# Designing a minibinder for a restriction endonuclease S subunit

The target is restriction endonuclease subunit S from Weissella confusa, possibly just one domain of it.

Target sequence: NDNLVDVLQTVYHTLLLHSNDKSELDNVADLIKDSVKSEKLQSEPYVPIDTIPMHTLFLNDFRPTTDAKSGLIRFNKHDISFGSMRAYFHRLSIAPFAGVTRTTTFVIRPQNLKILPELSLVLFEDSFINYASATSKGSIMPYASWEAVKNYEIPLFSEADYRKLKSLFTKTFEVVYLNNLEISNLTNIRDVLLSKSIN

Starting binder: HKLSEEENQELKNFSKGFRDELDDIARSGKKDPEMDQYLEGSLQAWEKTLKNSGGFDEEAREAIRQTIESLRKLIEKRKQ

Co-folded model of the target and the binder:
Amino acid sequence: NDNLVDVLQTVYHTLLLHSNDKSELDNVADLIKDSVKSEKLQSEPYVPIDTIPMHTLFLNDFRPTTDAKSGLIRFNKHDISFGSMRAYFHRLSIAPFAGVTRTTTFVIRPQNLKILPELSLVLFEDSFINYASATSKGSIMPYASWEAVKNYEIPLFSEADYRKLKSLFTKTFEVVYLNNLEISNLTNIRDVLLSKSIN
Amino acid sequence: HKLSEEENQELKNFSKGFRDELDDIARSGKKDPEMDQYLEGSLQAWEKTLKNSGGFDEEAREAIRQTIESLRKLIEKRKQ
């Protein structure tokens, strides 16, 4: 996965040389506040901060639903998770499955899936992390707000450049999805065995 | 800086959610230097918030103190 992310970043940086236009984060993505109580969960994977890696784009771990207690937000496949605690800014990833995370994580949804590859790479760059930190510097709160980051500039690419990035991203995402499906199957087997141990 | 009722409630909710995340991390038991850096940085951020919390309601300040205590305990435990 690290090698695949490096390739994506290399292609992205090359495409930046061709970008002639820009938008802002709030114009291309939504902050999701789909709160849920743990009592309403059935089998949703639980993705707390310690399962969100610092240096890769893709989730490759999760916890069982029964670990999810309170302060939960639903996310969908392809949503971008980003830790909102200031020390967390290095933890960002794209969801290969739907699940739940904590309110201490931003859930960012592209308004159009076409821009998901570019959006994820823009938000993954150190420049975004530094921007989020800098715009939050005057706040006394321990967390960043969407208000602080919503104006971050998002480069716009030509249709041909979007297609090039999308093709590579899709192949990368398929590999991560297949790996996560294998992990989920092993977890489900474990959970079934645990649930039957008493009954 | 005085917080609105909504801002005080949001801070209390975030503080509780963060303490629940600390419980997740404690259950993991994994050696992870990046997580240790995260915990130290988080402690500094929460301590800064407490120092500037004169305008918060008392429940919010207490939630912050509980979070700082939980962080200190977890950081110390992970040094073992």

All structures and binding outcomes here are computed predictions, not measurements.

## D32F

Q: The binder's loop residue Asp32 grazes target Arg91. What would you expect D32F to do to binding, if anything?

A: Probably weaken it greatly, so the starting design remains the incumbent. No reliable binding pose emerges. A bulky, oily ring may suit this loop poorly, though so faint a contact explains little.

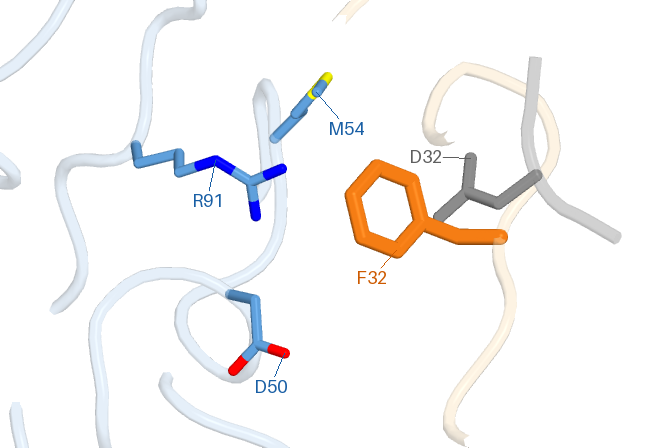
D32F near target Asp50, Met54 and Arg91, with the old side chain gray, the new one orange and target residues blue. Throughout, dashed lines are the polar contacts of just the one model drawn; only those that persist from model to model count as bonds in the text.

## D20E

Q: Asp20, in the binder's first helix, hydrogen-bonds to target Ser70 and forms a salt bridge with Arg102. Should I worry that D20E might wreck binding?

A: No, it is predicted to enhance binding and becomes the incumbent. Glu20 keeps both interactions, while binder Thr49 gains contact with target Ile140. The longer side chain may deliver the same charge more comfortably.

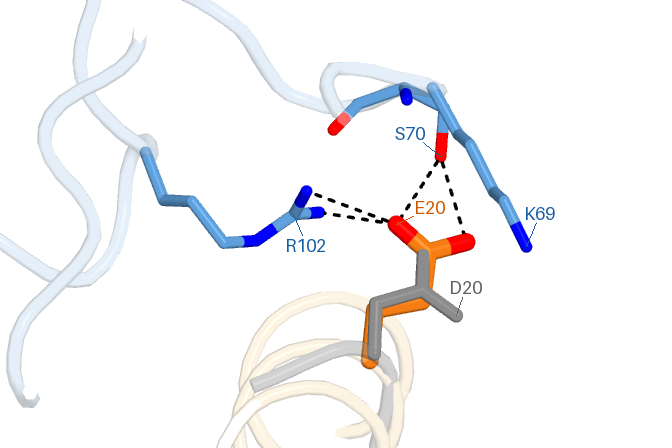
D20E with target Lys69, Ser70 and Arg102.

## F18W, E20F and E34K

Q: Binder Phe18 rests on target Met85, Glu20 engages Ser70 and Arg102, and Glu34, in the second helix, lies against Met54. Would I regret ordering F18W, E20F and E34K together?

A: Probably; predicted binding gets worse, and the incumbent stays. Trp18 touches target Met85 and Thr104, Phe20 lies on Ser70 and Gly71, and Lys34 has no lasting partner. Losing Glu20's salt bridge may contribute, but no change is isolated.

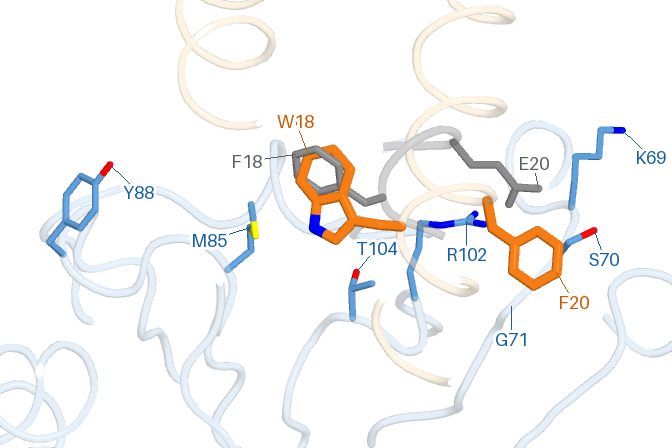
E20F and F18W with target Lys69, Ser70, Gly71, Met85, Tyr88, Arg102 and Thr104.

## E10K, K48N and N52L

Q: Binder Glu10 brushes target Tyr143, Lys48 sits near the like-charged Arg86, and Asn52 contacts Ile140. Where does the variant with E10K, K48N and N52L land relative to the incumbent?

A: Far below it in the prediction, with no dependable pose. Any relief of charge repulsion at binder position 48 is apparently not enough, and the harmful change cannot be singled out.

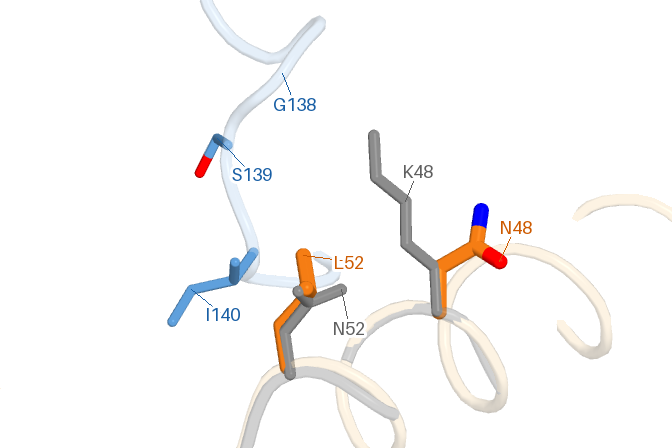
K48N and N52L laid onto the earlier design's pose, with target Gly138, Ser139 and Ile140.

## D24Y and N52L

Q: Binder Asp24 hydrogen-bonds to target Tyr46, makes a backbone hydrogen bond with Arg63, and sits by Pro48 and the like-charged Asp50. Binder Asn52 touches target Ile140. What should D24Y with N52L do to binding?

A: Probably weaken it severely; the incumbent stays. The variant finds no convincing pose. Tyrosine may crowd the polar site around binder position 24, although N52L, shared with the previous variant, is also suspect.

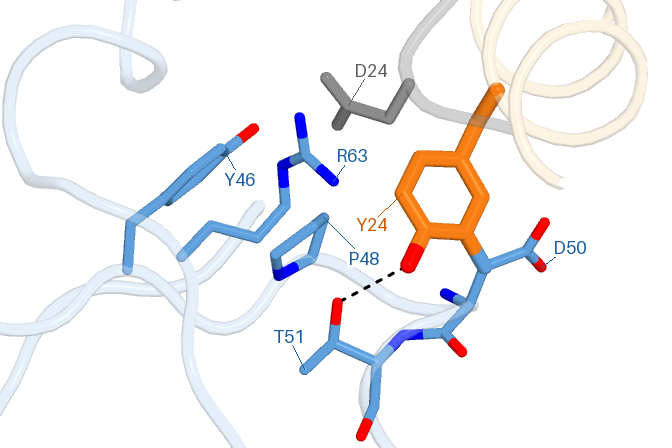
D24Y with target Tyr46, Pro48, Asp50, Thr51 and Arg63.

## L11S and T49S

Q: Binder Leu11 leans on target Met141. Binder Thr49 hydrogen-bonds to the backbone of target Ile140 and touches Pro142. Should I fear for binding with L11S and T49S?

A: No, predicted binding improves, and both changes join the incumbent. Ser11 only skims target Met141 and Tyr143, while Ser49 keeps the hydrogen bond. Binder Phe56 now reaches target Met141, and Asp24 pairs with Arg63. Smaller side chains may let the binder settle differently against this loop.

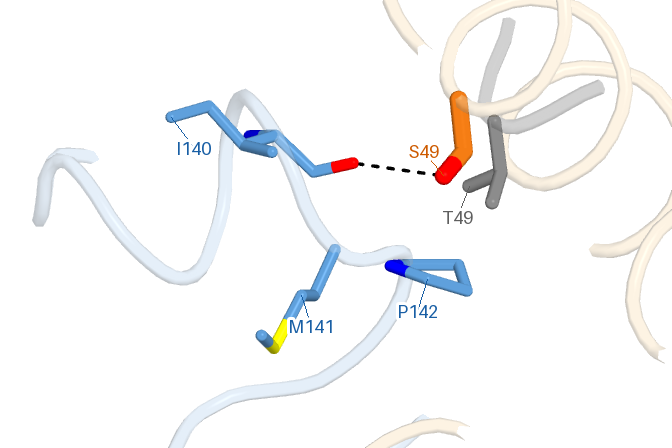
T49S with target Ile140, Met141 and Pro142.

## F18V

Q: Binder Phe18, in the first helix, contacts target Met85 and Thr104. Is F18V something I'd regret ordering?

A: Probably; modelled binding gets worse, so the incumbent stays. Val18 keeps target Met85 but loses Thr104. Reduced hydrophobic contact may be the cost in this particular background.

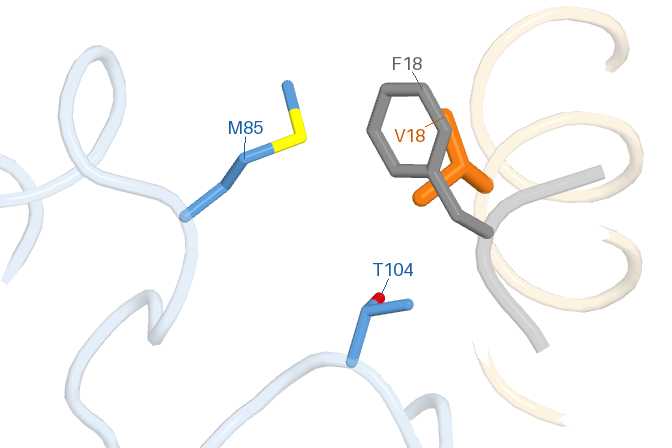
F18V with target Met85 and Thr104.

## F18V and W46F

Q: Binder Phe18 touches target Met85 and Thr104, and Trp46, in the second helix, covers Met85 and Pro142. Where does F18V with W46F land against the incumbent?

A: Below it, by prediction. Phe46 reaches target Met85, Met141 and Pro142, but Val18 hardly meets the target, and binder Phe14 loses Thr104. The two smaller side chains may pack too loosely here.

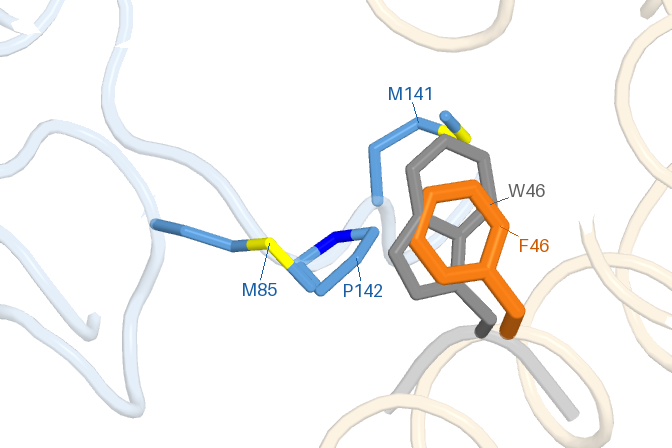
W46F with target Met85, Met141 and Pro142.

## E20L and R27S

Q: Binder Glu20 touches target Ser70 and pairs with Arg102. Binder Arg27 lies against target Lys69, near the like-charged Arg102. What would you expect from E20L with R27S?

A: Probably weaker binding, leaving the incumbent in place. Leu20 rests on target Arg102 and Ser27 hydrogen-bonds to Arg63, but the salt bridges from binder positions 20 and 24 disappear. As with E20F, removing the acid plausibly hurts.

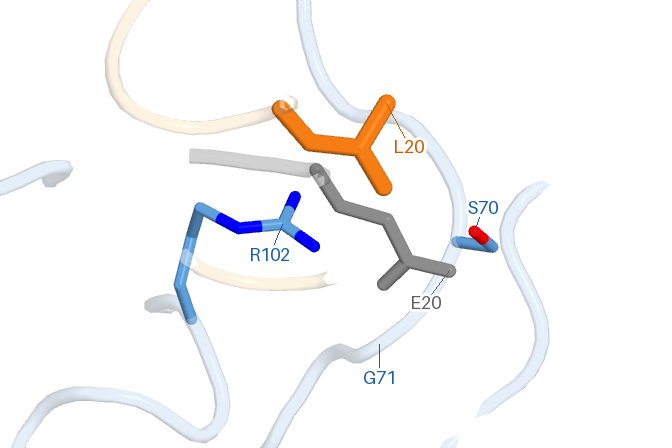
E20L with target Ser70, Gly71 and Arg102.

## E7F and E34L

Q: Binder Glu7 forms a salt bridge with target Lys137, and Glu34 forms one with Arg91 while touching Met54. Should I worry about E7F with E34L?

A: Yes, binding is predicted to worsen sharply, and the incumbent stays. The pose shifts, and neither new residue holds a target contact. Hydrophobic side chains cannot replace charge pairs, which may have helped position the binder.

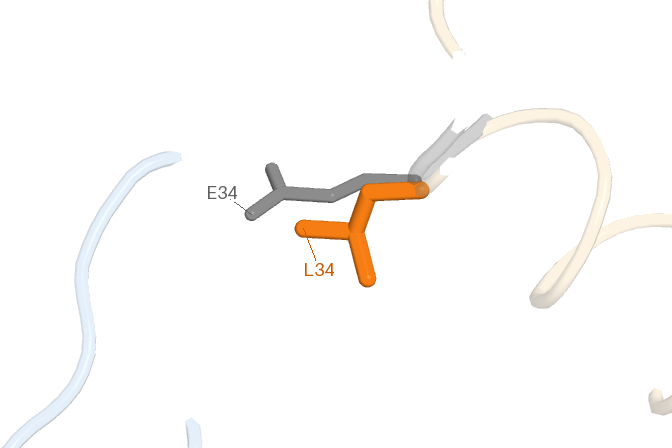
E34L, with the old binder laid onto the new pose and no target residue close enough to draw.

## I68V

Q: Ile68, in the binder's third helix, has no persistent target contact. Would I regret ordering I68V?

A: Probably; computed binding gets worse, and the change is dropped. Val68 also stays off the target, while binder Asp24 loses its salt bridge to target Arg63. Altered packing within the binder could be responsible, but the contacts do not establish a cause.

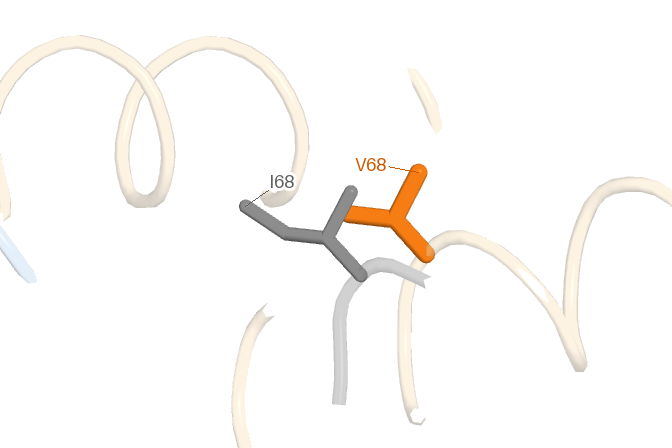
I68V, with no target residue close enough to draw.

## F18V, D32S and W46F

Q: Binder Phe18 contacts target Met85 and Thr104, Asp32 grazes Arg91, and Trp46 covers Met85 and Pro142. Where does the variant with F18V, D32S and W46F land?

A: Above the incumbent in the prediction, so all three changes carry forward. Val18 touches target Met85, Phe46 touches Pro142, and binder Phe14 gains Pro142. Only D32S separates this from the weaker F18V and W46F pair, so it tips the balance in this background. Ser32 has no stable target contact, and might act through the shape of the binder's loop.

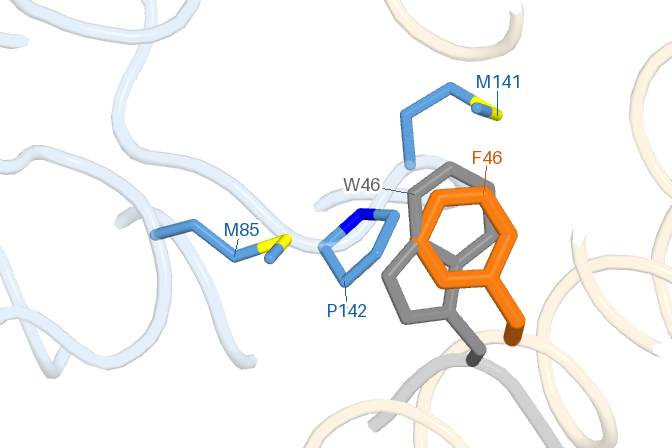
W46F with target Met85, Met141 and Pro142.

## G17I, R27D and E34W

Q: Binder Gly17 just meets target Thr103 and Thr104, Arg27 lies on Lys69 near Arg102, and Glu34 touches Met54. What should G17I, R27D and E34W together do to binding?

A: Probably weaken it drastically; the incumbent stays. No trustworthy pose is found. Isoleucine may not fit where glycine lets the helix approach the target, though either other change could be responsible.

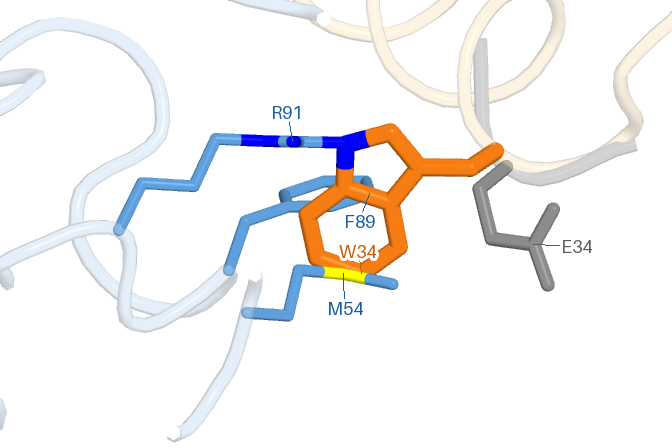
E34W laid onto the earlier design's pose, with target Met54, Phe89 and Arg91.

## F14L, S15P and I64L

Q: Binder Phe14 nestles among target Met85, Thr104, Pro142 and Tyr143. Binder Ser15 brushes target Met141, and Ile64 rests on it. Should I worry about F14L, S15P and I64L together?

A: Yes, predicted binding falls steeply, and the incumbent stays. The variant lacks a credible pose. It removes a well-surrounded aromatic ring and puts proline inside a helix, and either could disrupt the interface.

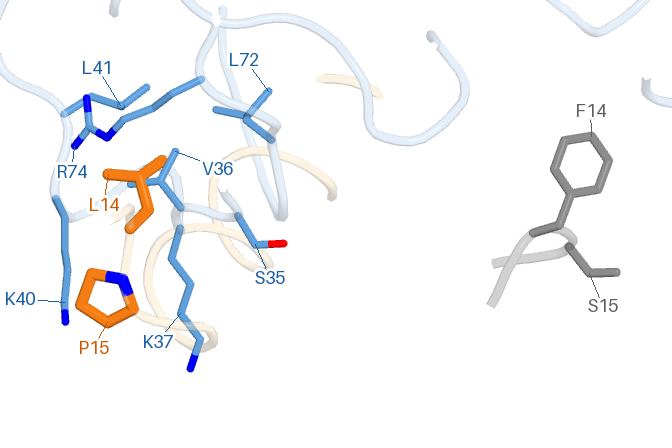
F14L and S15P laid onto the earlier design's pose, with target Ser35, Val36, Lys37, Lys40, Leu41, Leu72 and Arg74.

## V18A, R27Y and Y38H

Q: Binder Val18 touches target Met85, Arg27 lies on Lys69, and Tyr38 spans Met85, Arg86 and Phe89. Would I regret ordering V18A, R27Y and Y38H together?

A: Probably; predicted binding gets much worse, with no reliable pose, and the incumbent stays. Alanine and histidine may leave too little hydrophobic surface against target Met85, but R27Y cannot be cleared.

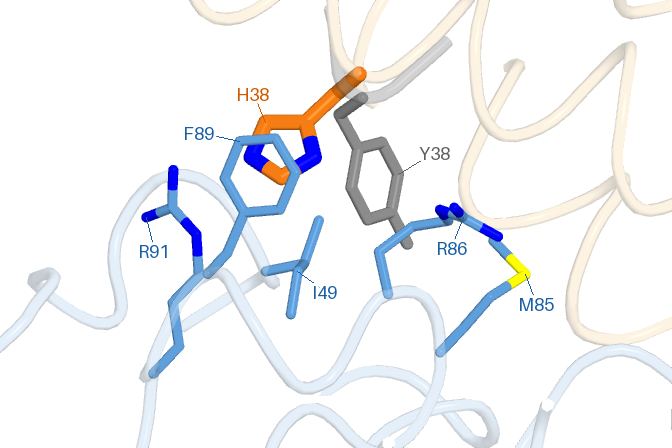
Y38H laid onto the earlier design's pose, with target Ile49, Met85, Arg86, Phe89 and Arg91.

## E21Y, M35S and F46Y

Q: Binder Glu21 hydrogen-bonds to target Thr104 and touches Ile49, Met35 lies against Asp50, and Phe46 against Pro142. Where does the variant with E21Y, M35S and F46Y land?

A: Far below the incumbent, according to the prediction, without a dependable pose. Tyr21 may be too bulky to preserve the hydrogen bond, though the three effects cannot be separated.

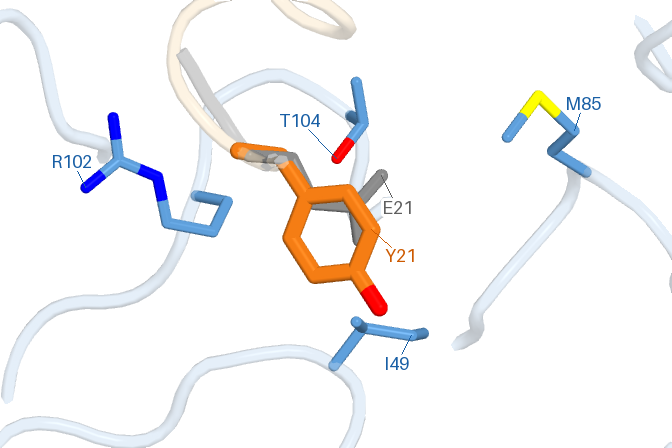
E21Y laid onto the earlier design's pose, with target Ile49, Met85, Arg102 and Thr104.

## What this target wants

The best design carries L11S, F18V, D20E, D32S, W46F and T49S. It is predicted to bind far better than the start, with a confidently modelled interface.

Final binder: HKLSEEENQESKNFSKGVREELDDIARSGKKSPEMDQYLEGSLQAFEKSLKNSGGFDEEAREAIRQTIESLRKLIEKRKQ

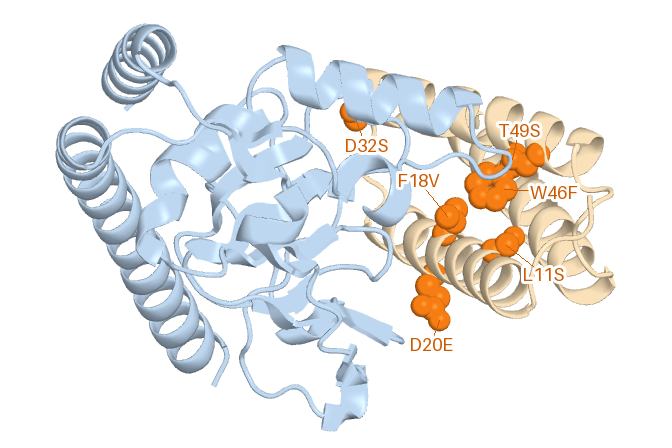
The whole final complex, with the target pale blue, the binder pale orange and side chains that differ from the start as orange spheres.

The predictions favor hydrophobic cover for target Met85 and the loop from Ile140 to Tyr143. Binder Phe14, Tyr38, Phe46 and Phe56 supply aromatic rings, supported by Val18 and Ile64. Bigger is not always better: the best design has serines at binder positions 11, 32 and 49, the last hydrogen-bonding to the backbone of target Ile140.

They also favor acids along the binder's first helix: Glu20 for target Arg102, Glu21 for Thr104, and Asp24 for Tyr46 and Arg63.

The predictions argue against replacing these acids, or binder Glu7 and Glu34, with hydrophobic or aromatic residues, although those changes were only tried in combinations. Single changes warn against phenylalanine at binder position 32 and against shortening Ile68. Valine at binder position 18 is favored only in company with Ser32 and Phe46, so changes here need judging in context.